Client: The target is the protein component of ribonuclease P, the enzyme that trims the leading end of precursor transfer RNAs, here from a bacterium of the Chthonomonadales.
Target sequence: MLPALNRLRKNRDFRTAYAKGRSHVHPLAVLYILKRRQTEDRLGKPVTGIRIGFVVSKKQGKAVVRNRIKRRLREAIRQGKTLGVTSNLDLIFVGRSGLKDASWSEIQTAIDDLLQRGGLKEARGASPDTNSP
The starting binder is a nanobody: QVQLQESGGGLVQAGGSLRLTCALSERILIFRALGWFRQPPGKEREFVASLDVVEDTTHYTDSVKGRFTISRDNAENTLYLQMNSLKTEDTAVYYCAARPLLEDDDSDEYDYWGQGTQVTVSS

The two are predicted to dock like this:
Amino acid sequence: MLPALNRLRKNRDFRTAYAKGRSHVHPLAVLYILKRRQTEDRLGKPVTGIRIGFVVSKKQGKAVVRNRIKRRLREAIRQGKTLGVTSNLDLIFVGRSGLKDASWSEIQTAIDDLLQRGGLKEARGASPDTNSP
Amino acid sequence: QVQLQESGGGLVQAGGSLRLTCALSERILIFRALGWFRQPPGKEREFVASLDVVEDTTHYTDSVKGRFTISRDNAENTLYLQMNSLKTEDTAVYYCAARPLLEDDDSDEYDYWGQGTQVTVSS
Repeated sequence: MLPALNRLRKNRDFRTAYAKGRSHVHPLAVLYILKRRQTEDRLGKPVTGIRIGFVVSKKQGKAVVRNRIKRRLREAIRQGKTLGVTSNLDLIFVGRSGLKDASWSEIQTAIDDLLQRGGLKEARGASPDTNSP
Repeated sequence: QVQLQESGGGLVQAGGSLRLTCALSERILIFRALGWFRQPPGKEREFVASLDVVEDTTHYTDSVKGRFTISRDNAENTLYLQMNSLKTEDTAVYYCAARPLLEDDDSDEYDYWGQGTQVTVSS
């Protein structure tokens, strides 16, 4: 579960991430990654941490189906390894057509792969038999 | 603010080719879909071709399949329509259009439009 404070909500912030962020493509989803400049909330306090948005088009199905897909994406990110590389990031996952029929394992693999290629997670599949020195 | 500007129209003989260009004022990656439409003389505007930016797939109206190709150049913020084997019935004002990538967009309508470029195919 993503806390409400960690959800990307404003259309302006989505547009900024699309316009200025890096992108990585997986068959199930596209990831946009934006390093934010320091920002403040309405009370002048710094906004820090990682905010995550999800986009699932109506091509994926009716609202019930789309909301189920978004819920599964949020859970996959929550259960993934920590996004501990940097703070002040906006992430947007845009679902592709195969996502509605993807298994839980496939979704987790897609999220992990996108995060690794984005430099936000250590490469998956490091052998447990070859411990780091 | 998003602006689209077409160019490359003109007069061409039937059987000839033209390439239309649409310059976008914004990065292509902010859009879900890019499209070409046309308005023949005295008729309503009709769909020609589209490109889904997220899926990287294309779709064409039947009358142009195999003759027209939609493509893009992300680095140049440019959409193209390559028109081959032109016919007199392809005579129209051609418009490029763009639909933004939104979180909960349930609309299939295009929000941003160019001013159009005239294509005239003579026999």
What does the site look like?

Consultant: It centres on a target helix carrying Asn11, Phe14, Arg15, Tyr18 and Lys20. Beside it lie strand residues Tyr32, Val55 and Val94, and loops holding Lys58, Lys59 and Arg96. So the surface mixes greasy and aromatic patches with a good deal of positive charge. The nanobody meets it with its three variable loops, CDR1 to CDR3, and I number residues sequentially along the chain shown. Both the structures and the binding outcomes here are computer predictions; nobody has measured any of them. The starting design serves as the first reference.

Client: Take Ile30→Pro + Leu101→Phe, in CDR1 and CDR3. Is this variant predicted to damage binding?

Consultant: In the reference, Ile30 packs against the target's Tyr18 and Ala19, while Leu101 sits among Tyr18, Tyr32 and Val94. The prediction is that the pair does damage binding, and severely. The model finds no trustworthy placement for the variant, so there are no new contacts to read. Proline's rigidity may disturb CDR1, but the pair can't be separated. The starting design remains the reference.

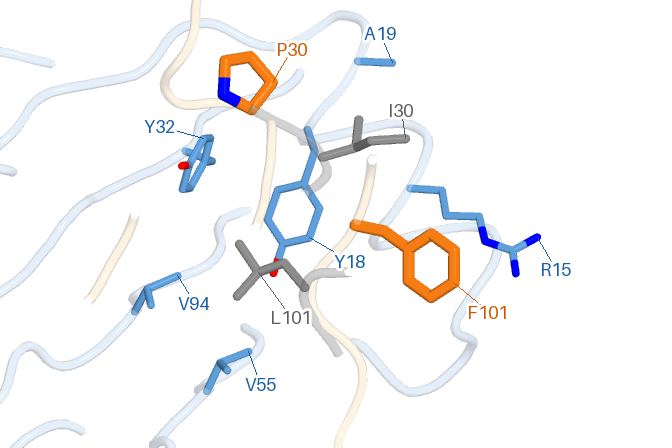
Ile30→Pro and Leu101→Phe near target residues Arg15, Tyr18, Ala19, Tyr32, Val55 and Val94, with the old side chains gray, the new ones orange and the target blue. Throughout, dashed lines are the polar contacts of just the one model drawn; a bond that most other predictions lack is treated as absent in the text.

Client: Next, Leu29→Tyr + Glu55→Leu, in CDR1 and CDR2. What is the predicted impact on binding strength?

Consultant: Leu29 gives a backbone hydrogen bond to target Tyr32. Glu55 does more: it packs on Arg96 and Ser97, and hydrogen-bonds to Ser97 and through its own backbone to Arg96. Predicted binding strength drops sharply, and again the model offers no reliable pose. Leucine has neither the charge nor the hydrogen-bonding groups of glutamate, which is a likely part of the loss. The reference is unchanged.

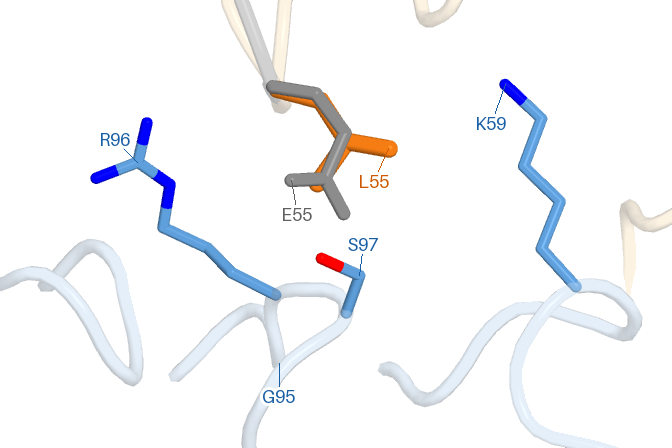
Glu55→Leu, laid onto the earlier design's pose, near target residues Lys59, Gly95, Arg96 and Ser97.

Client: Now a single substitution, Ile30→Tyr. Is the variant a poorer predicted binder than the reference?

Consultant: Ile30 is the CDR1 residue resting on Tyr18 and Ala19. No, the variant is predicted to be the better binder. Tyr30 keeps both contacts and adds packing on Arg15, probably because its larger aromatic side chain covers more of the helix. Binder Arg27 also gains a side-chain hydrogen bond to the backbone of Ala17, while Asp106 loses its backbone hydrogen bond to Lys58. Tyr30 is carried forward in the new reference.

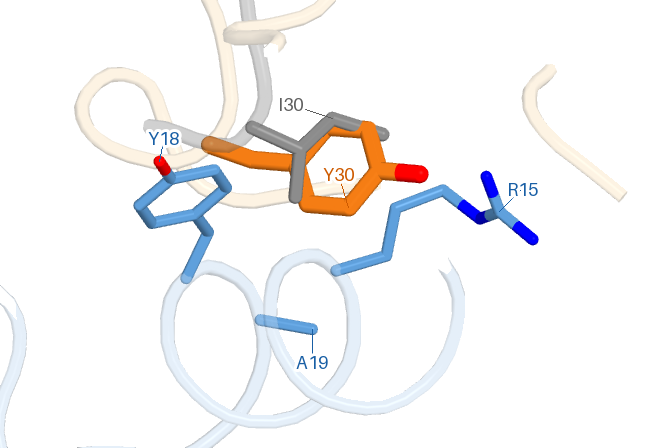
Ile30→Tyr near target residues Arg15, Tyr18 and Ala19.

Client: With Tyr30 in place, consider Glu26→Asp + Asp56→Arg + Glu103→His, one in each loop. How does predicted affinity change?

Consultant: Glu26 only grazes Ala19, Asp56 is marginal beside Arg96, and Glu103 packs on Phe14. Predicted affinity falls steeply. The new side chains do find partners: Arg56 hydrogen-bonds to Ser23 and Tyr32, and His103 packs on Asn11 and Phe14. But the whole pose shifts, and Arg27 loses its hydrogen bonds to the backbone of Ala17, Tyr18 and Gly21. That lost anchor may outweigh the gains. The Tyr30 design stays as reference.

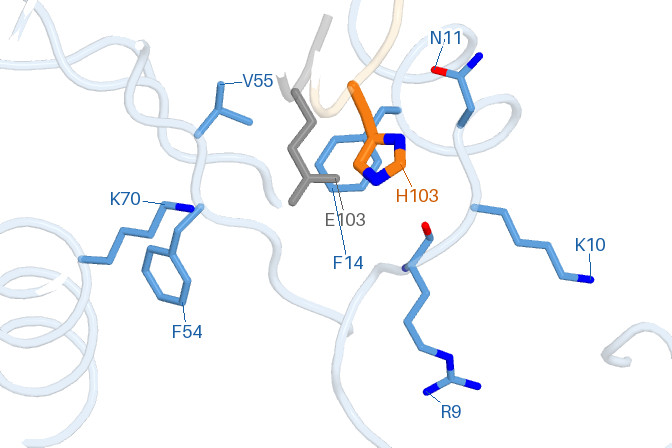
Glu103→His near target residues Arg9, Lys10, Asn11, Phe14, Phe54, Val55 and Lys70.

Client: Then Arg27→Tyr + Leu29→Asp + Arg32→Tyr, all within CDR1. How would you characterise the predicted effect?

Consultant: Arg27 reaches the backbone of Ala17, Tyr18 and Gly21; Leu29 packs on Tyr32 and hydrogen-bonds to it through its backbone; Arg32 lies at the edge, near Ser57. The effect is unfavourable: predicted binding suffers heavily, with no dependable pose. Tyrosine cannot replace arginine's long, charged, multiply hydrogen-bonding side chain, which may contribute, though three changes arrive together. The reference holds.

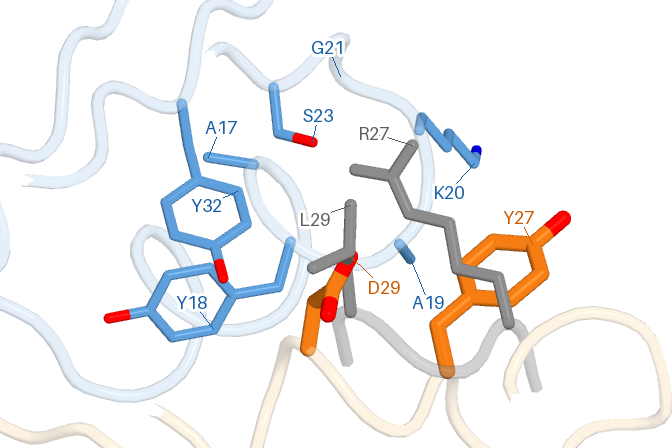
Arg27→Tyr and Leu29→Asp near target residues Ala17, Tyr18, Ala19, Lys20, Gly21, Ser23 and Tyr32.

Client: What about Tyr30→Phe + Glu55→Tyr + Glu103→Phe? In which direction does that push predicted binding?

Consultant: Tyr30 packs on Arg15, Tyr18 and Ala19; Glu55 holds Arg96 and Ser97; Glu103 lies on Phe14. The predicted push is strongly downward. The model cannot place this variant with confidence, so contacts explain little. One plausible factor is that position 55 loses its negative charge beside Arg96. The same reference carries on.

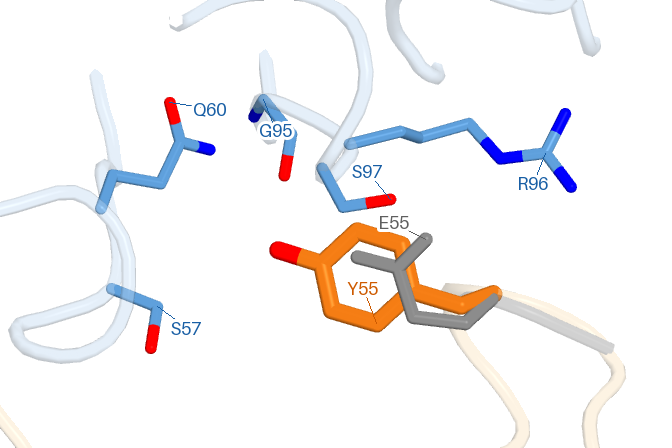
Glu55→Tyr, laid onto the earlier design's pose, near target residues Ser57, Gln60, Gly95, Arg96 and Ser97.

Client: Try a gentler change at 55: Tyr30→Arg + Glu55→Asp. Does the prediction show damage to binding?

Consultant: The residues being replaced are the same Tyr30 on the helix and Glu55 at Arg96 and Ser97. It does show damage; predicted binding is clearly worse, though not collapsed. Arg30 still packs on Tyr18 but now sits close to Arg15, a like charge that probably repels it. Asp55 keeps Ser97 and loses its contacts with Arg96. Neither substitution can be blamed alone, and the reference keeps its place.

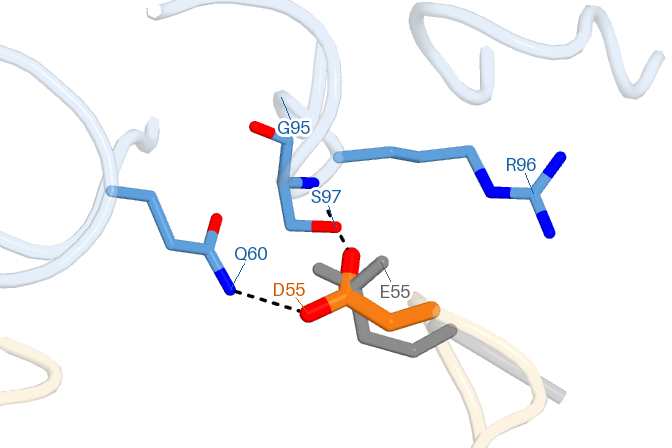
Glu55→Asp near target residues Gln60, Gly95, Arg96 and Ser97.

Client: Suppose Glu55 is left alone: Tyr30→Arg + Leu102→Ile. What is the impact on predicted binding strength?

Consultant: Leu102, in CDR3, has only slight contact with Tyr18 and Val55; Tyr30 has its usual three partners. Predicted binding strength decreases plainly. Arg30 again lies near Arg15 with packing only on Tyr18, and Ile102 retains just a light touch on Val55. Charge repulsion at position 30 is the likeliest shared thread with the previous variant, though still not an isolated cause. The reference does not change.

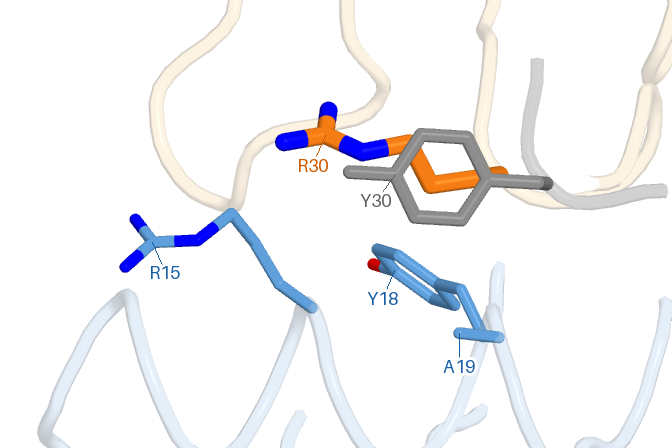
Tyr30→Arg near target residues Arg15, Tyr18 and Ala19.

Client: Leu101→Phe came up earlier with a partner. On its own, is it a poorer predicted binder than the reference?

Consultant: Leu101 nestles against Tyr18, Tyr32 and Val94. Yes, the variant is predicted to be a poorer binder, by a plain margin. Phe101 keeps Tyr18 and Val94 but loses Tyr32. The bulkier ring probably fits this spot less well than leucine, and here no other substitution clouds the reading. Leu101 stays in the reference.

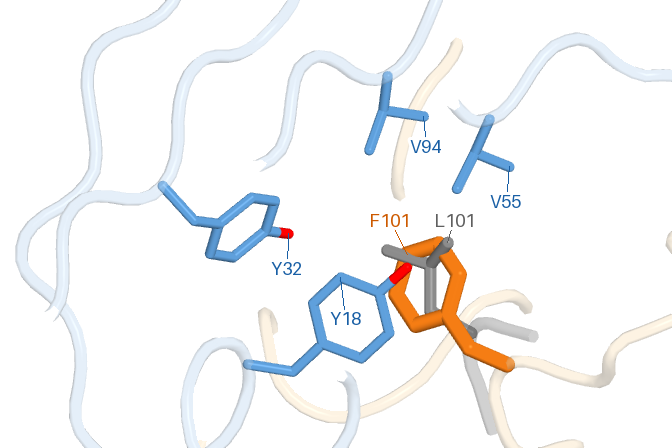
Leu101→Phe near target residues Tyr18, Tyr32, Val55 and Val94.

Client: Now Leu29→Ala + Glu103→Arg. What change in predicted affinity results?

Consultant: Leu29 contributes its backbone hydrogen bond to Tyr32 and some packing there; Glu103 packs on Phe14. Predicted affinity rises. Ala29 preserves both Tyr32 contacts despite being smaller. Arg103 still packs on Phe14 and also reaches Arg9, packing on it and hydrogen-bonding to its backbone. That longer reach may help, but the two shares are not separated. Ala29 and Arg103 join Tyr30 in the new reference.

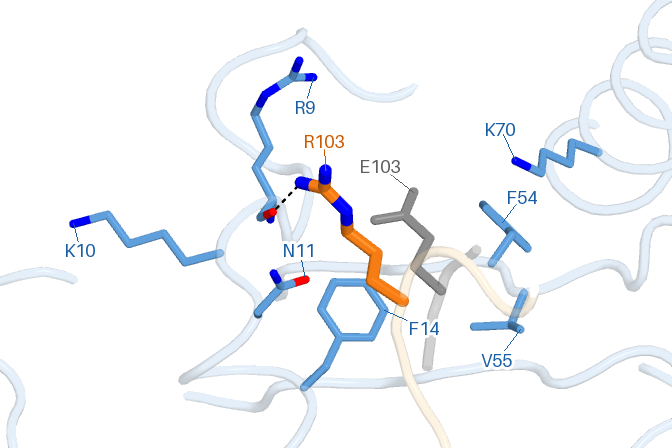
Glu103→Arg near target residues Arg9, Lys10, Asn11, Phe14, Phe54, Val55 and Lys70.

Client: Against that design, characterise the predicted effect of Asp56→Glu + Leu101→Phe.

Consultant: Asp56 barely meets Arg96, and Leu101 has its three greasy and aromatic neighbours. The effect is unfavourable, with a large predicted loss of binding. Glu56 does form a salt bridge with Arg96, yet Phe101 once more gives up Tyr32. The poorer fit of phenylalanine probably contributes, since it also loses ground alone, but the contacts don't explain why the drop is so big. The reference is retained.

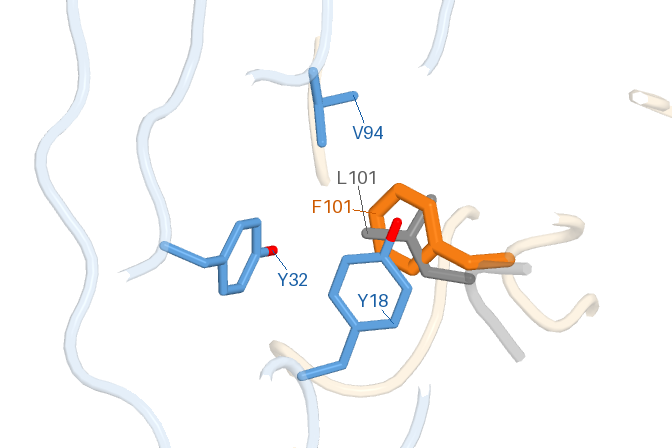
Leu101→Phe near target residues Tyr18, Tyr32 and Val94.

Client: Consider Ala29→Asp + Asp106→Asn. Which way does predicted binding move?

Consultant: Ala29 keeps its backbone bonded to Tyr32, and Asp106, in CDR3, packs on Lys58. Predicted binding moves downward, plainly. Asp29 gains a hydrogen bond to Ser23 and keeps Tyr32; Asn106 still packs on Lys58, and Arg27 loses its packing on Ala19. Asparagine is neutral, so a weaker attraction to Lys58 is one possible cost. The reference remains in force.

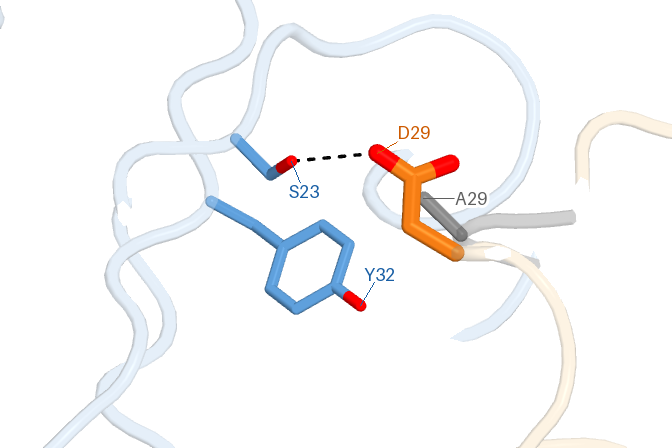
Ala29→Asp near target residues Ser23 and Tyr32.

Client: And Arg27→Lys + Leu101→Thr + Asp106→Gln? Does the prediction say this damages binding?

Consultant: Arg27 hydrogen-bonds to the backbone of Tyr18, Ala19 and Gly21 in this reference; Leu101 and Asp106 do as before. It does, with a large predicted loss. Lys27 keeps only the Gly21 hydrogen bond, Thr101 touches Tyr18 alone, and Gln106 makes a backbone hydrogen bond to Lys58. Threonine is smaller and more polar than leucine, so it probably covers the greasy patch poorly; how much each change costs is unknown. The reference is kept.

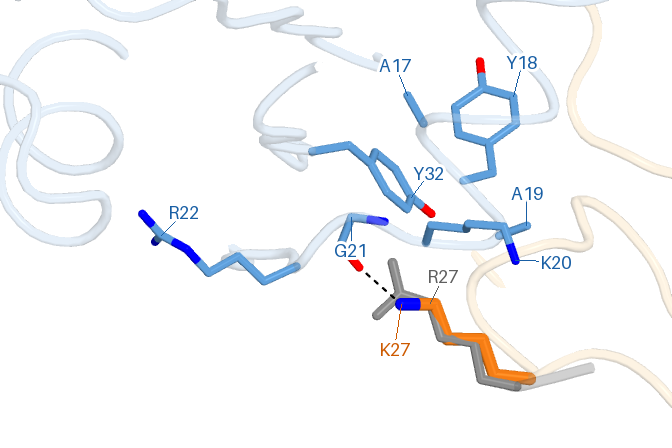
Arg27→Lys near target residues Ala17, Tyr18, Ala19, Lys20, Gly21, Arg22 and Tyr32.

Client: How about the fringes: Glu26→Ala + Asp105→Glu? What is the predicted impact on binding strength?

Consultant: Glu26 has a faint contact with Ala19, and Asp105 equally faint ones with Val55 and Lys58. Predicted binding strength is essentially unaffected. Ala26 touches nothing steadily, while Glu105 lightly meets Ser57 and Lys58. Asp106 loses its packing on Lys58. The likeliest reading is that both positions are peripheral. With no gain, the reference is not replaced.

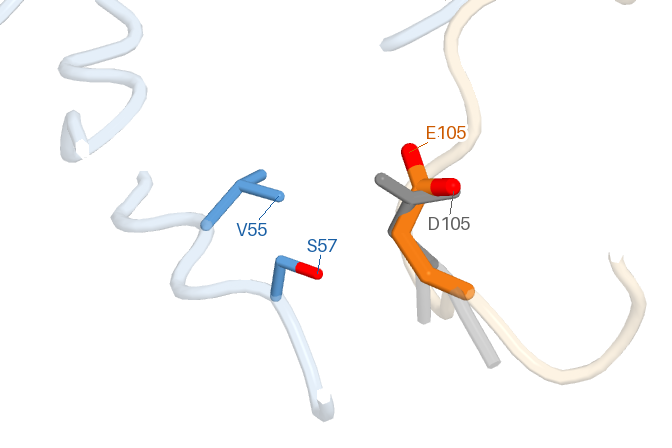
Asp105→Glu near target residues Val55 and Ser57.

Client: Next, Tyr30→Val + Leu102→Phe + Asp106→Gly. Is this a poorer predicted binder than the reference?

Consultant: Tyr30 covers Arg15, Tyr18 and Ala19, Leu102 is lightly engaged, and Asp106 packs on Lys58. Yes, it is predicted to be much poorer. Val30 loses Arg15, and Gly106 scarcely meets Lys58. Phe102 gains a backbone hydrogen bond to Tyr18, but Ala29 loses its own to Tyr32. Valine's smaller, non-aromatic side chain probably covers less of the helix. The reference stands.

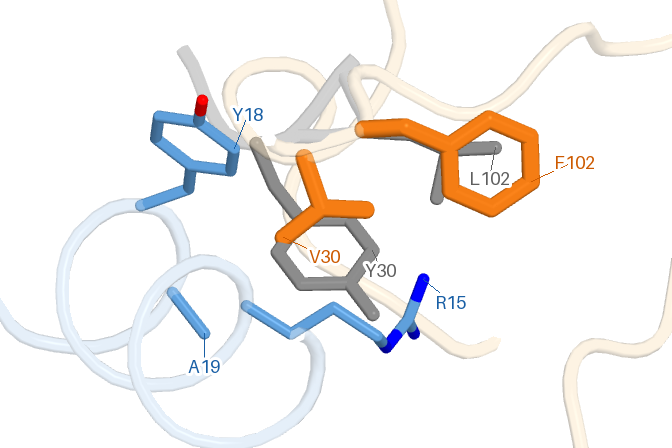
Tyr30→Val and Leu102→Phe near target residues Arg15, Tyr18 and Ala19.

Client: Back in CDR1: Arg27→Gly + Tyr30→Trp + Arg32→Leu. How does predicted affinity respond?

Consultant: Arg27 and Tyr30 are main contacts with the helix and the loop after it, whereas Arg32 only skirts Ser57. Predicted affinity falls a long way, and the variant has no pose worth interpreting. Glycine has no side chain to make Arg27's hydrogen bonds, a likely contributor among three simultaneous changes. The reference is still the Tyr30, Ala29, Arg103 design.

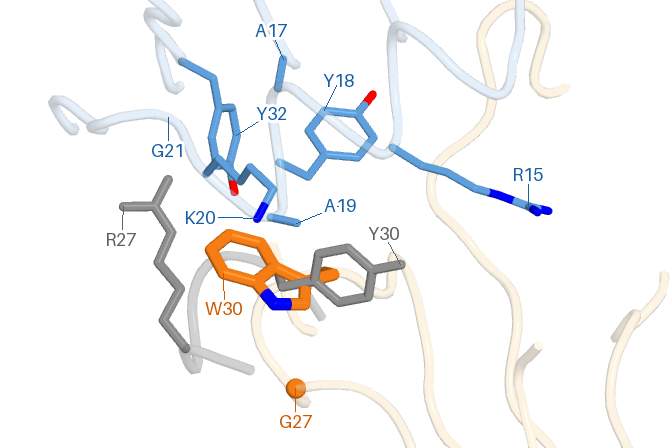
Arg27→Gly and Tyr30→Trp near target residues Arg15, Ala17, Tyr18, Ala19, Lys20, Gly21 and Tyr32.

Client: Then Ala29→Lys + Pro100→Glu + Arg103→Pro. How would you characterise the predicted effect?

Consultant: Ala29 has its Tyr32 contacts, Pro100 in CDR3 touches nothing steadily, and Arg103 engages Arg9 and Phe14. The effect is favourable: predicted binding improves. Lys29 keeps Tyr32 and adds a hydrogen bond to Ser23. Glu100 forms a salt bridge with Arg15, and Pro103 packs on Phe14 and Val55. Leu101 also gains a backbone hydrogen bond to Tyr18. Opposite charges at Glu100 and Arg15 probably help, but the credit can't be divided. All three substitutions enter the new reference.

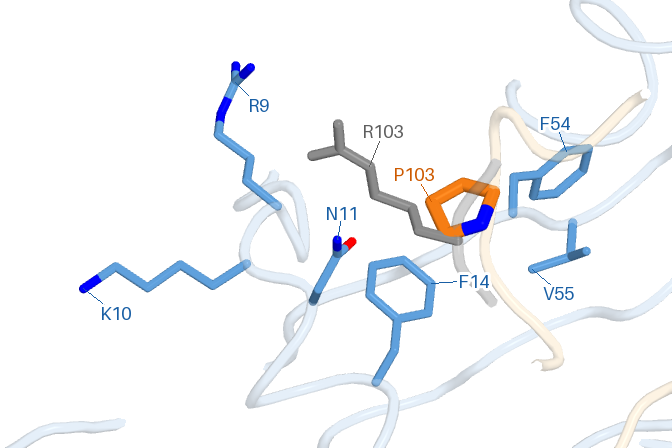
Arg103→Pro near target residues Arg9, Lys10, Asn11, Phe14, Phe54 and Val55.

Client: From there, Tyr30→Trp + Pro103→Asn + Asp108→Asn. In which direction does predicted binding go?

Consultant: Tyr30 packs on the helix, Pro103 on Phe14 and Val55, and Asp108 forms a salt bridge with Lys59. The direction is sharply downward. Trp30 actually keeps Tyr30's contacts and adds a hydrogen bond to the backbone of Arg15, but Asn103 and Asn108 make no steady contact. Neutral asparagine cannot form the salt bridge to Lys59, a probable part of the loss. The reference survives unchanged.

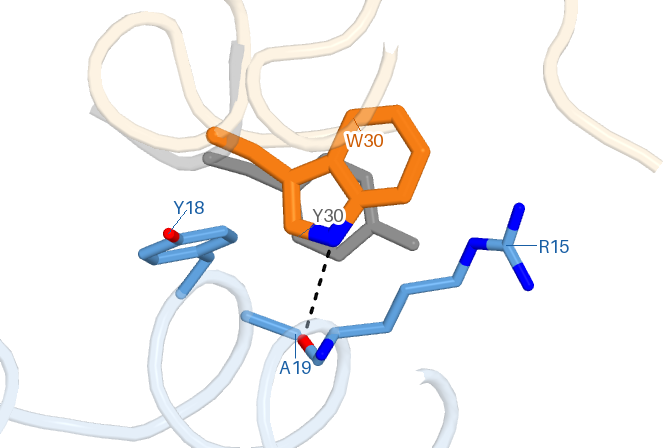
Tyr30→Trp near target residues Arg15, Tyr18 and Ala19.

Client: So which design comes out on top?

Consultant: The current reference, which carries Leu29→Lys, Ile30→Tyr, Pro100→Glu and Glu103→Pro relative to the start. It is predicted to bind far better than the starting design, through a confidently modelled interface.
Final binder sequence: QVQLQESGGGLVQAGGSLRLTCALSERIKYFRALGWFRQPPGKEREFVASLDVVEDTTHYTDSVKGRFTISRDNAENTLYLQMNSLKTEDTAVYYCAARELLPDDDSDEYDYWGQGTQVTVSS

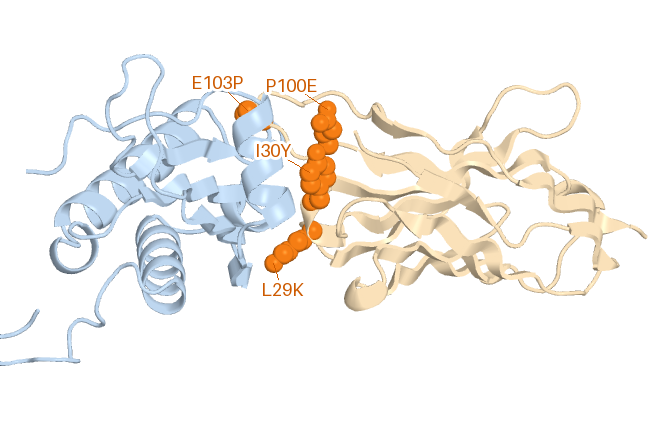
The whole final complex, with the target in pale blue, the binder in pale orange and the side chains that differ from the start as orange spheres.

Client: What, then, does this target want from a binder?

Consultant: The predictions favor a large aromatic residue on the helix and acids facing its positive charges. Tyr30 is the clearest gain, since it improves on isoleucine by itself; arginine there does poorly in both pairings, close to Arg15. Leu101 suits the pocket of Tyr18, Tyr32 and Val94, and phenylalanine is worse even alone.

Other lessons are less certain, because the edits came in groups. Arg27 looks worth keeping for its hydrogen bonds to the target backbone around Tyr18 to Gly21, and Glu55 for its hold on Arg96 and Ser97: every variant replacing either one loses ground. Position 29 mainly needs its backbone bond to Tyr32; alanine and then lysine appear in improved designs, aspartate only in weaker ones. Position 103 accepts arginine and then proline against Phe14, but not, in the combinations seen, histidine, phenylalanine or asparagine.

Acids at 100, 106 and 108 suit Arg15, Lys58 and Lys59, and every variant that neutralises 106 or 108 scores lower in the prediction. Positions 26 and 105 seem peripheral, so they offer little to gain. Above all, avoid placing positive charge beside Arg15, trimming the greasy contact at 101, or trading away an established anchor for a new contact at the edge.